Substitutions in a minibinder against a peroxiredoxin

The target was a thioredoxin-dependent peroxiredoxin from Aureispira, or possibly one domain of it.

Target sequence: MEIGDQLPAFSLRNQNNELITSQDWIGSPVVIYFYPSDYTRICTAQACSFRNRFNDFESLDVRIIGISHNSVASHRKFATEYQLPFDILSDEKDEVRQLFAVPKGVFGLLSGRVTYIFDAKGKLIKHYQADFKAKEHIVKALDVVKTLI

Starting binder sequence: SRRILRRIEDLYLEMATTPDQELSNEQVGKNMDEITKLLKLISKENLRKIIRNLRRRIREYEKEGDPDSRKIVRYSRRMLRAAEKELRRQQ

Predicted structure:
Amino acid sequence: MEIGDQLPAFSLRNQNNELITSQDWIGSPVVIYFYPSDYTRICTAQACSFRNRFNDFESLDVRIIGISHNSVASHRKFATEYQLPFDILSDEKDEVRQLFAVPKGVFGLLSGRVTYIFDAKGKLIKHYQADFKAKEHIVKALDVVKTLI
Amino acid sequence: SRRILRRIEDLYLEMATTPDQELSNEQVGKNMDEITKLLKLISKENLRKIIRNLRRRIREYEKEGDPDSRKIVRYSRRMLRAAEKELRRQQ
């Protein structure tokens, strides 16, 4: 994806098996972060960092969405254990990763750790890939969304 | 196959991103042993891709000089040696 691209239309199930539809996000900024897998140390640190700053995003009317290949059941367990207050969506077939053309990660074979920030009109205004960083994704996202107010 | 690749990535990232005081030599040894076993299940084509990406990463992060970058280089080199050894074994 490139800056200025439109938010792709898709639907995925969250950790509570609720159908979440991307077109419903138009009207407010959305931070979408793709991560490799539930429960790894760095993925857990990233999710917890978004949780710890959730009120900052919410006060700016910004939605946070996580997406990984893991099942709904895995996401429910993960979100419950770490008390995640935002949706994490199950992309088991990698269809949404393909829609975003998510760049490859550390070995060039699987999708990497990438955060996408869309404005209220659904236009991509920033993307940030850092496979080895957790907290920097949150810092970059906050820096960008603060410029939208 | 994707499951195997994901496991290899998870083991590598654990080493590369865990603070040194929280990552024992025993844990590093266990992770590298499992990576070595799993690499035997990876095709020559995918081993070549892994090797190319690790070499690029080492070049990029060697320039940075900070402690986090040096750790990424350290474990990228261990991973690279393991992948190169396995590619030679398969040839």

Every structure and every effect on binding described here was predicted by computer, and none was measured.

1. The substitution Leu41→Gln, in helix 2 of the binder, was predicted to be neutral. Neither the nonpolar leucine nor the polar glutamine made lasting contact with the target, which probably explains why the difference in chemistry mattered so little. The starting design remained the current lead.

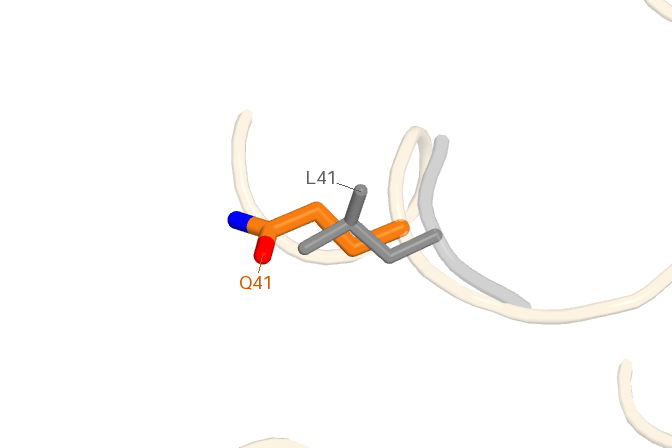
Leu41→Gln, with the old side chain in gray and the new one in orange; target residues, blue in these close-ups, are too distant to appear here. Each close-up shows one of several predicted models, with close polar atoms joined by dashes; a bond that most other predictions lack is treated as absent in the text.

2. Arg57→Lys, in helix 3, was predicted to be neutral and was not kept. The arginine had hydrogen-bonded to the backbone of target Val106 and rested against Val106 and Phe132. Lysine preserved the positive charge but only grazed target Val106 and Asp131. Since those contacts could be given up at no apparent cost, arginine may have been contributing little overall.

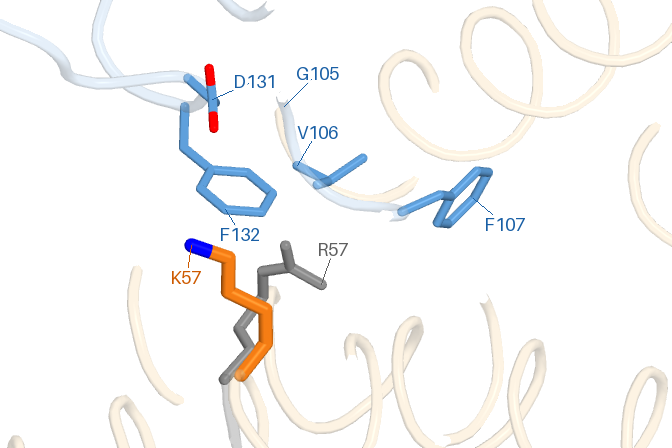
Arg57→Lys with target Val106, Phe107, Asp131 and Phe132.

3. In helix 1, Leu13→His was predicted to be deleterious. Both side chains lay against target Phe132, but histidine is more polar and generally costs more to remove from water, a likely drawback beside a hydrophobic ring. Binder Arg57 also exchanged its hydrogen bond to the target's Val106 backbone for a salt bridge with Asp131. Leucine was retained.

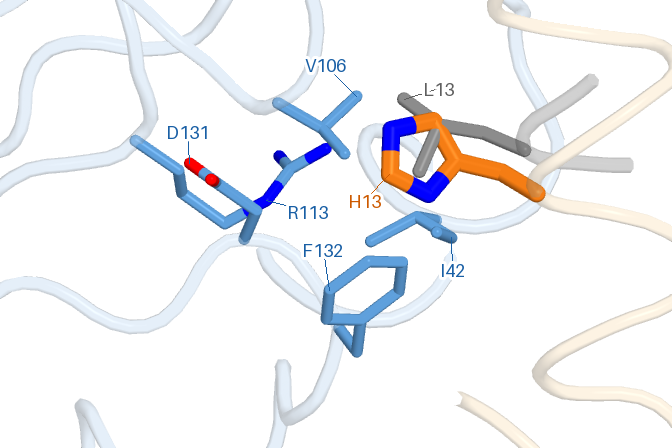
Leu13→His with target Ile42, Val106, Asp131 and Phe132.

4. The prediction for Pro19→Trp, in the loop after helix 1, was neutral. Proline had only brushed target Arg41, whereas the large indole ring reached target Ile42, Ala45, Ala134 and Lys135. Binder Glu14 also came into contact with Arg41. The interface therefore grew without any predicted gain, for reasons the contacts did not reveal, and the substitution was set aside.

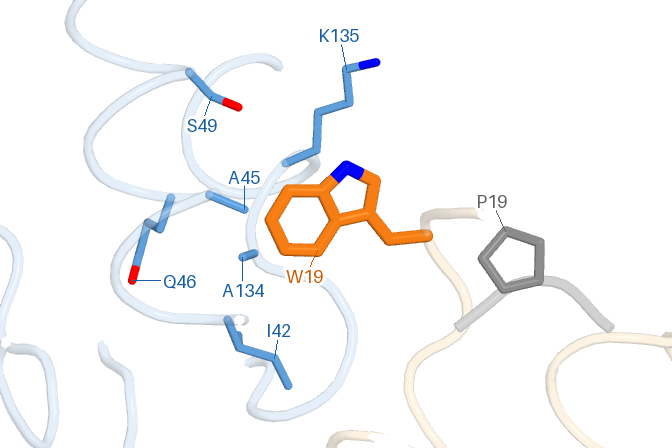
Pro19→Trp with target Ile42, Ala45, Ala134 and Lys135, the old binder superimposed on the new pose.

5. Ile50→Ser, in helix 3, was predicted to be strongly deleterious. Isoleucine had sat against target Phe107 and Leu109, and the serine mutant could not be placed reliably on the target at all. A small, polar side chain presumably could not replace the hydrophobic surface offered to those residues, and it may also have weakened the binder's own fold. Ile50 stayed.

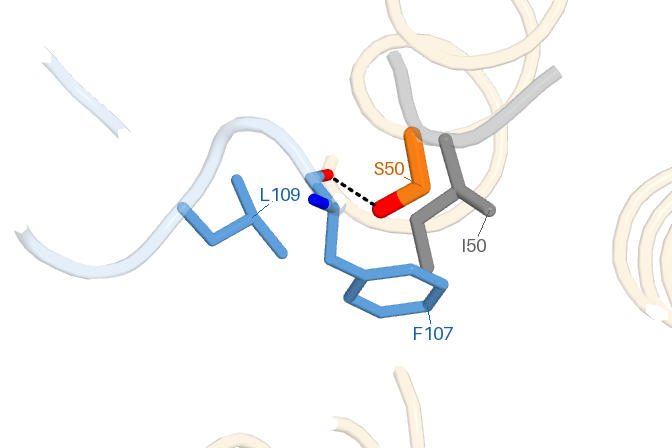
Ile50→Ser with target Phe107 and Leu109.

6. The loop substitution Glu22→Leu was predicted to have a neutral effect. Glutamate had formed a salt bridge with target Arg41, which the uncharged leucine scarcely reached. Ion pairs exposed to water often add little stability, and this one appeared dispensable. With nothing gained, the current lead was unchanged.

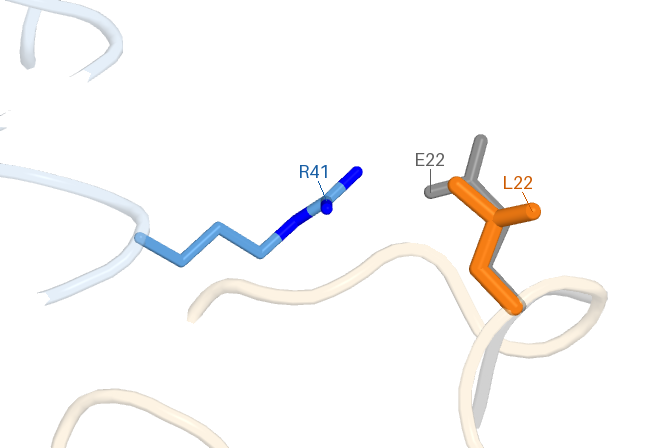
Glu22→Leu with target Arg41.

7. Arg6→Lys, in helix 1, was predicted to be deleterious. Arginine had hydrogen-bonded to target His69 and touched both His69 and Leu110. Lysine still touched them and added Pro36 and Ser37, but its hydrogen bond went to the Pro36 backbone instead. Elsewhere, binder Arg57 gained a salt bridge with target Asp131. Positive charge alone was evidently insufficient, perhaps because arginine's flat guanidinium group suited His69 better. Arginine was kept.

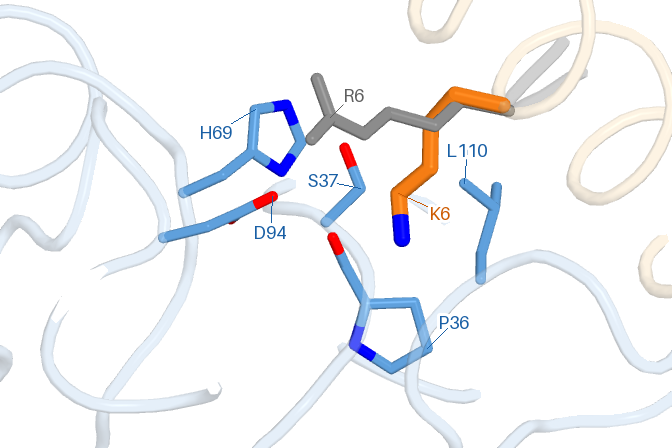
Arg6→Lys with target Pro36, Ser37, His69 and Leu110.

8. For Tyr61→Phe, in helix 3, the predicted effect was neutral. Tyrosine had touched target Phe132, and removing its hydroxyl group left a ring with no persistent target contact. This suggested that position 61 was a minor partner of Phe132. The mutant was not carried forward.

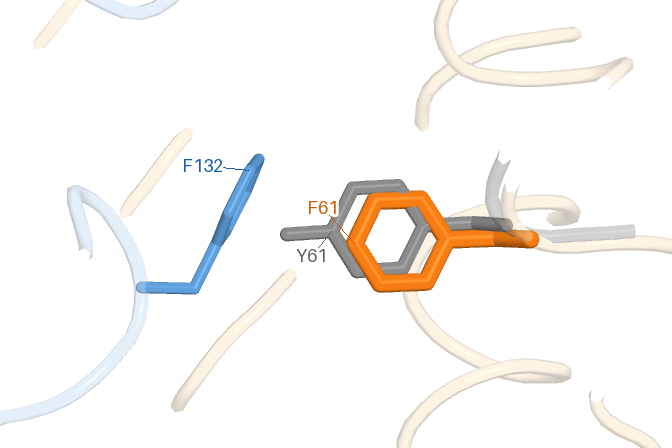
Tyr61→Phe with target Phe132.

9. Ile8→Val, in helix 1, was predicted to be neutral. Valine is shorter by a methylene group but is still branched and hydrophobic, and it lay against target Phe107 as isoleucine had. The preserved contact plausibly accounted for the tolerance, and the starting design continued as the current lead.

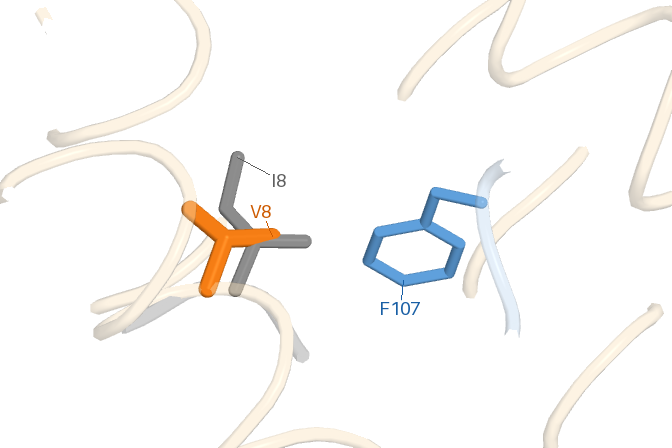
Ile8→Val with target Phe107.

10. Arg57→Ile, in helix 3, was predicted to be beneficial. Isoleucine maintained the contacts with target Val106 and Phe132, although it could not reproduce arginine's hydrogen bond to the Val106 backbone. Binder Ile8 also drew back from target Phe107. Taken with the neutral lysine mutant, this suggested that a compact, nonpolar side chain suited this hydrophobic site better than either long, charged one. The mutant became the current lead.

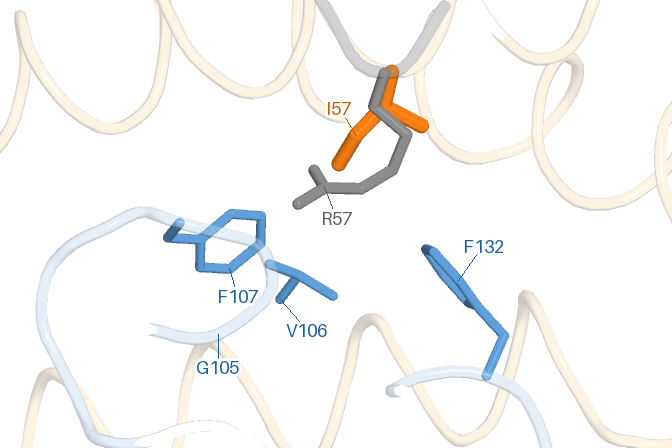
Arg57→Ile with target Val106, Phe107 and Phe132.

11. A strongly deleterious effect was predicted for Asn53→Lys, in helix 3. Asparagine had both rested against target Phe107 and hydrogen-bonded to its backbone. Lysine kept the contact but lost the bond. A short, neutral amide probably fitted this stretch of target loop in a way that a long, charged side chain could not. The current lead kept Asn53.

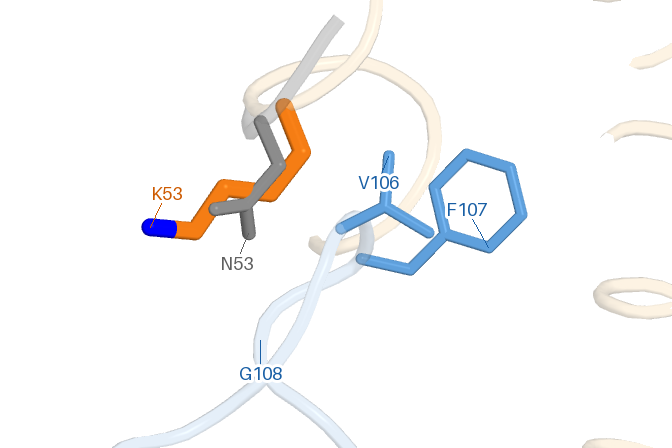
Asn53→Lys with target Val106, Phe107 and Gly108.

12. Leu13→Ile, in helix 1, was predicted to be neutral and was not adopted. The side chain's contact shifted from target Phe132 to Val106. Binder Asp10 gained a hydrogen bond to target Ser37, while binder Arg6 came close to the similarly charged target Arg97. Unlike histidine, isoleucine preserved the aliphatic character of the position, which seemed to matter more than which hydrophobic neighbor it touched.

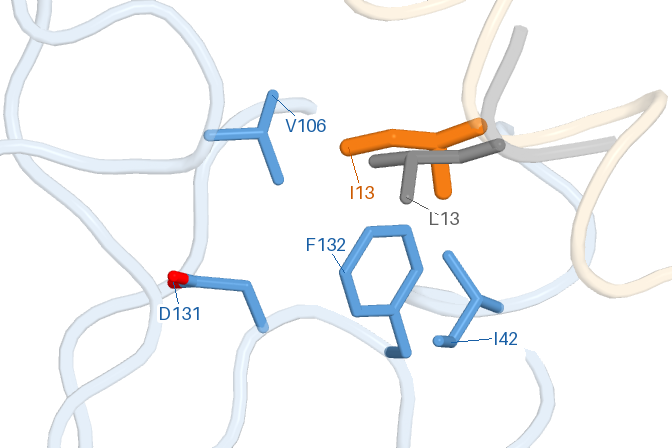
Leu13→Ile with target Ile42, Val106 and Phe132.

13. The helix 3 substitution Leu54→Ala was predicted to be deleterious. Leucine had pressed against target Phe107, but alanine's methyl group hardly reached it. Farther away, binder Thr17 lost contact with target Ile42, and binder Thr18 with Arg41. The smaller residue may have left a gap beside Phe107 and altered the seating of the binder. Leucine was retained.

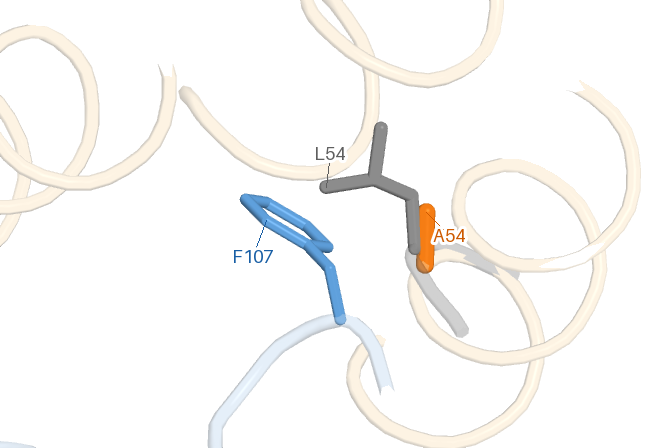
Leu54→Ala with target Phe107.

14. Ile72→Thr, in helix 4, was predicted to be deleterious and was discarded. Both residues touched target Phe132, so the contacts alone did not explain the result. Threonine shares isoleucine's branching but is smaller and carries a hydroxyl group, which may have made it a poorer neighbor for the aromatic ring.

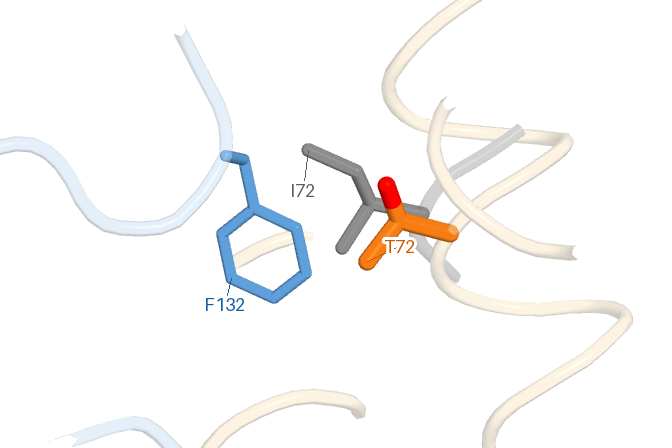
Ile72→Thr with target Phe132.

15. Asn53→Gly, in helix 3, was predicted to be strongly deleterious. Both the contact with target Phe107 and the hydrogen bond to its backbone disappeared, leaving only a faint touch on Val106. Binder Asn46 lost target Leu109, although binder Glu14 reached target Arg41. Glycine may also have loosened the helix, but the similar result with lysine pointed to asparagine's own size and hydrogen bonding. The current lead was unchanged.

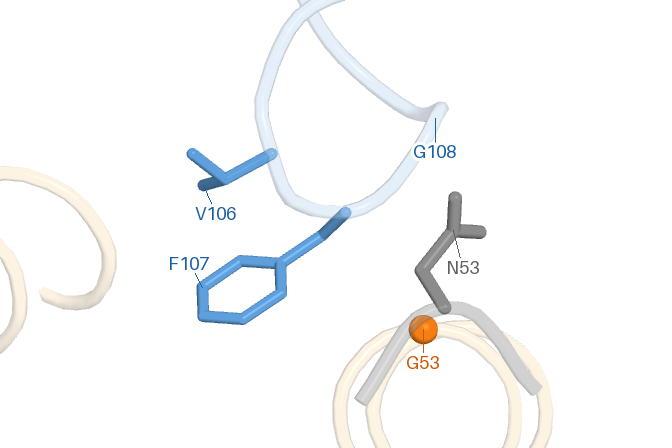
Asn53→Gly with target Val106, Phe107 and Gly108.

16. For Tyr12→Asn, in helix 1, the prediction was strongly deleterious. The tyrosine had spanned target Val106, Phe107 and Phe132, linking the hydrophobic loop around Phe107 with the one bearing Phe132. With asparagine, no dependable arrangement of the complex emerged. The small amide presumably lacked the broad surface needed to cover these residues, and tyrosine stayed.

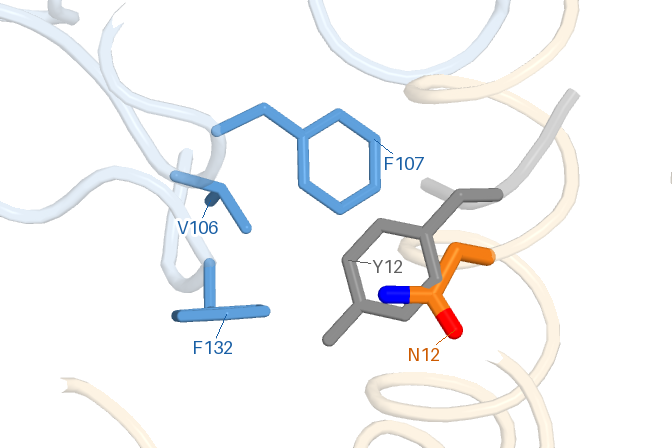
Tyr12→Asn with target Val106, Phe107 and Phe132.

17. Lys49→Ile, in helix 3, was predicted to be beneficial. Lysine had touched target Leu109, and isoleucine kept that contact while extending it to Gly108. A branched, nonpolar side chain probably matched this uncharged part of the loop better, and glycine's lack of a side chain would allow a close approach. This mutant, which also carried Ile57, became the current lead.

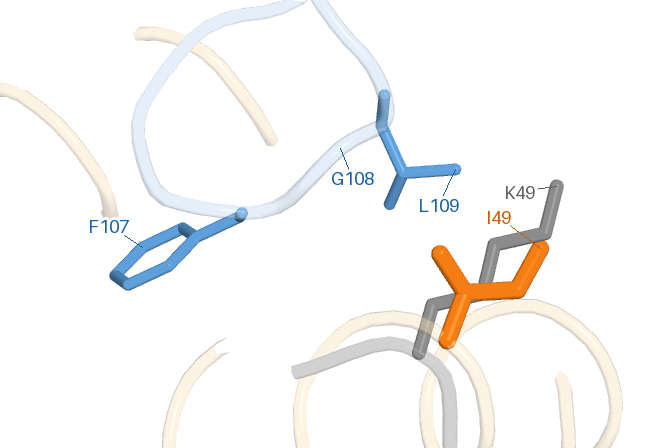
Lys49→Ile with target Phe107, Gly108 and Leu109.

18. In helix 1, Leu13→Lys was predicted to be strongly deleterious. Leucine's contact with target Phe132 gave way to contacts with Ile42 and Val106, and the new positive charge lay near target Arg113. Binder Ile57 lost Phe132 as well. Charge repulsion and poorer coverage of Phe132 probably both contributed, consistent with the preference for a nonpolar residue suggested by histidine and isoleucine. Leu13 was kept.

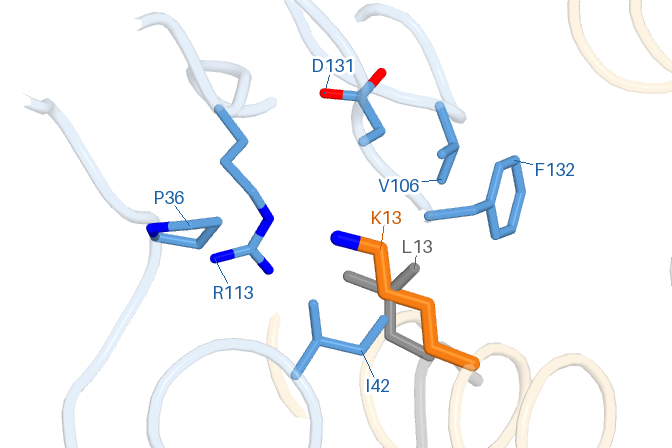
Leu13→Lys with target Ile42, Val106, Arg113 and Phe132.

19. Ile8→Met, in helix 1, was predicted to be beneficial. In the current lead, isoleucine only skimmed target Phe107, and methionine did no more, so the contacts left the gain unexplained. Valine had been neutral here in the starting design. The longer, unbranched methionine might have favored the helix or fitted better within the binder. The substitution was adopted.

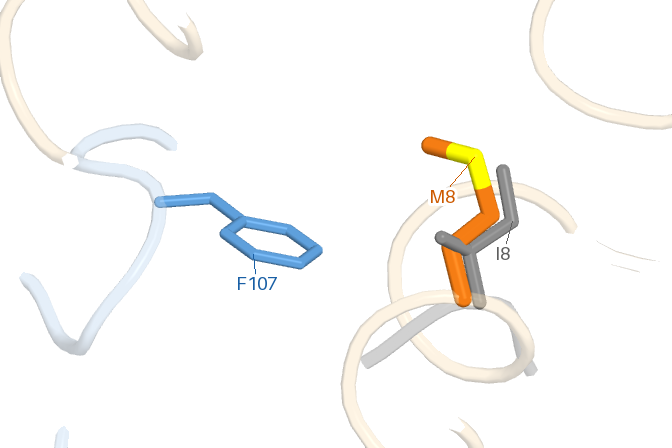
Ile8→Met with target Phe107.

This last mutant was the best design overall. It combined Ile8→Met, Lys49→Ile and Arg57→Ile, was predicted to bind far better than the starting design, and had a confidently modelled interface.

Final binder sequence: SRRILRRMEDLYLEMATTPDQELSNEQVGKNMDEITKLLKLISKENLRIIIRNLRRIIREYEKEGDPDSRKIVRYSRRMLRAAEKELRRQQ

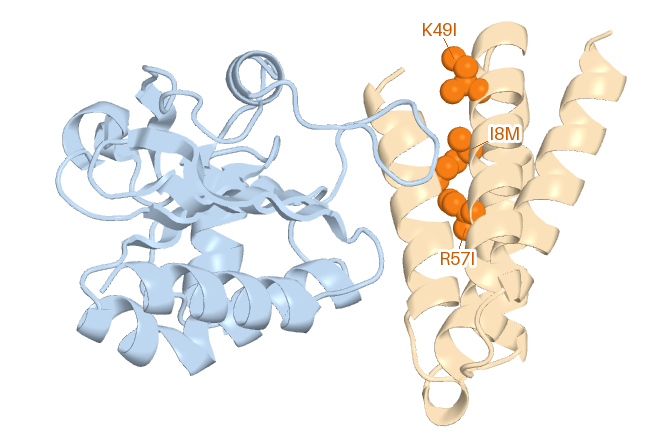
The final complex, with the target in pale blue, the binder in pale orange and the side chains that differ from the start as orange spheres.

Overall, the predictions favored a binder that covered the target's hydrophobic loop from Val106 to Leu110, together with Phe132. On the binder, this meant a large aromatic residue such as tyrosine at position 12, leucine or isoleucine at 13, and substantial aliphatic side chains at 50, 54 and 72. Isoleucine was preferred to the original positively charged residues at 49 and 57. Methionine was favored at 8, though not through any evident new contact.

The predictions also favored particular polar residues in the binder. Arginine was better than lysine at position 6, beside target His69. Asparagine was much better than lysine or glycine at 53, beside target Phe107, although its hydrogen bond was not a steady feature of the final model and may not be the whole reason. Binder positions 19, 22, 41 and 61 tolerated the substitutions tried without benefiting from them.

The changes to avoid, by these predictions, were shrinking the binder's side chains at 12, 50, 54 or 72, making the surface that faces target Phe107 and Phe132 more polar, and placing a positive charge at binder position 13, near target Arg113.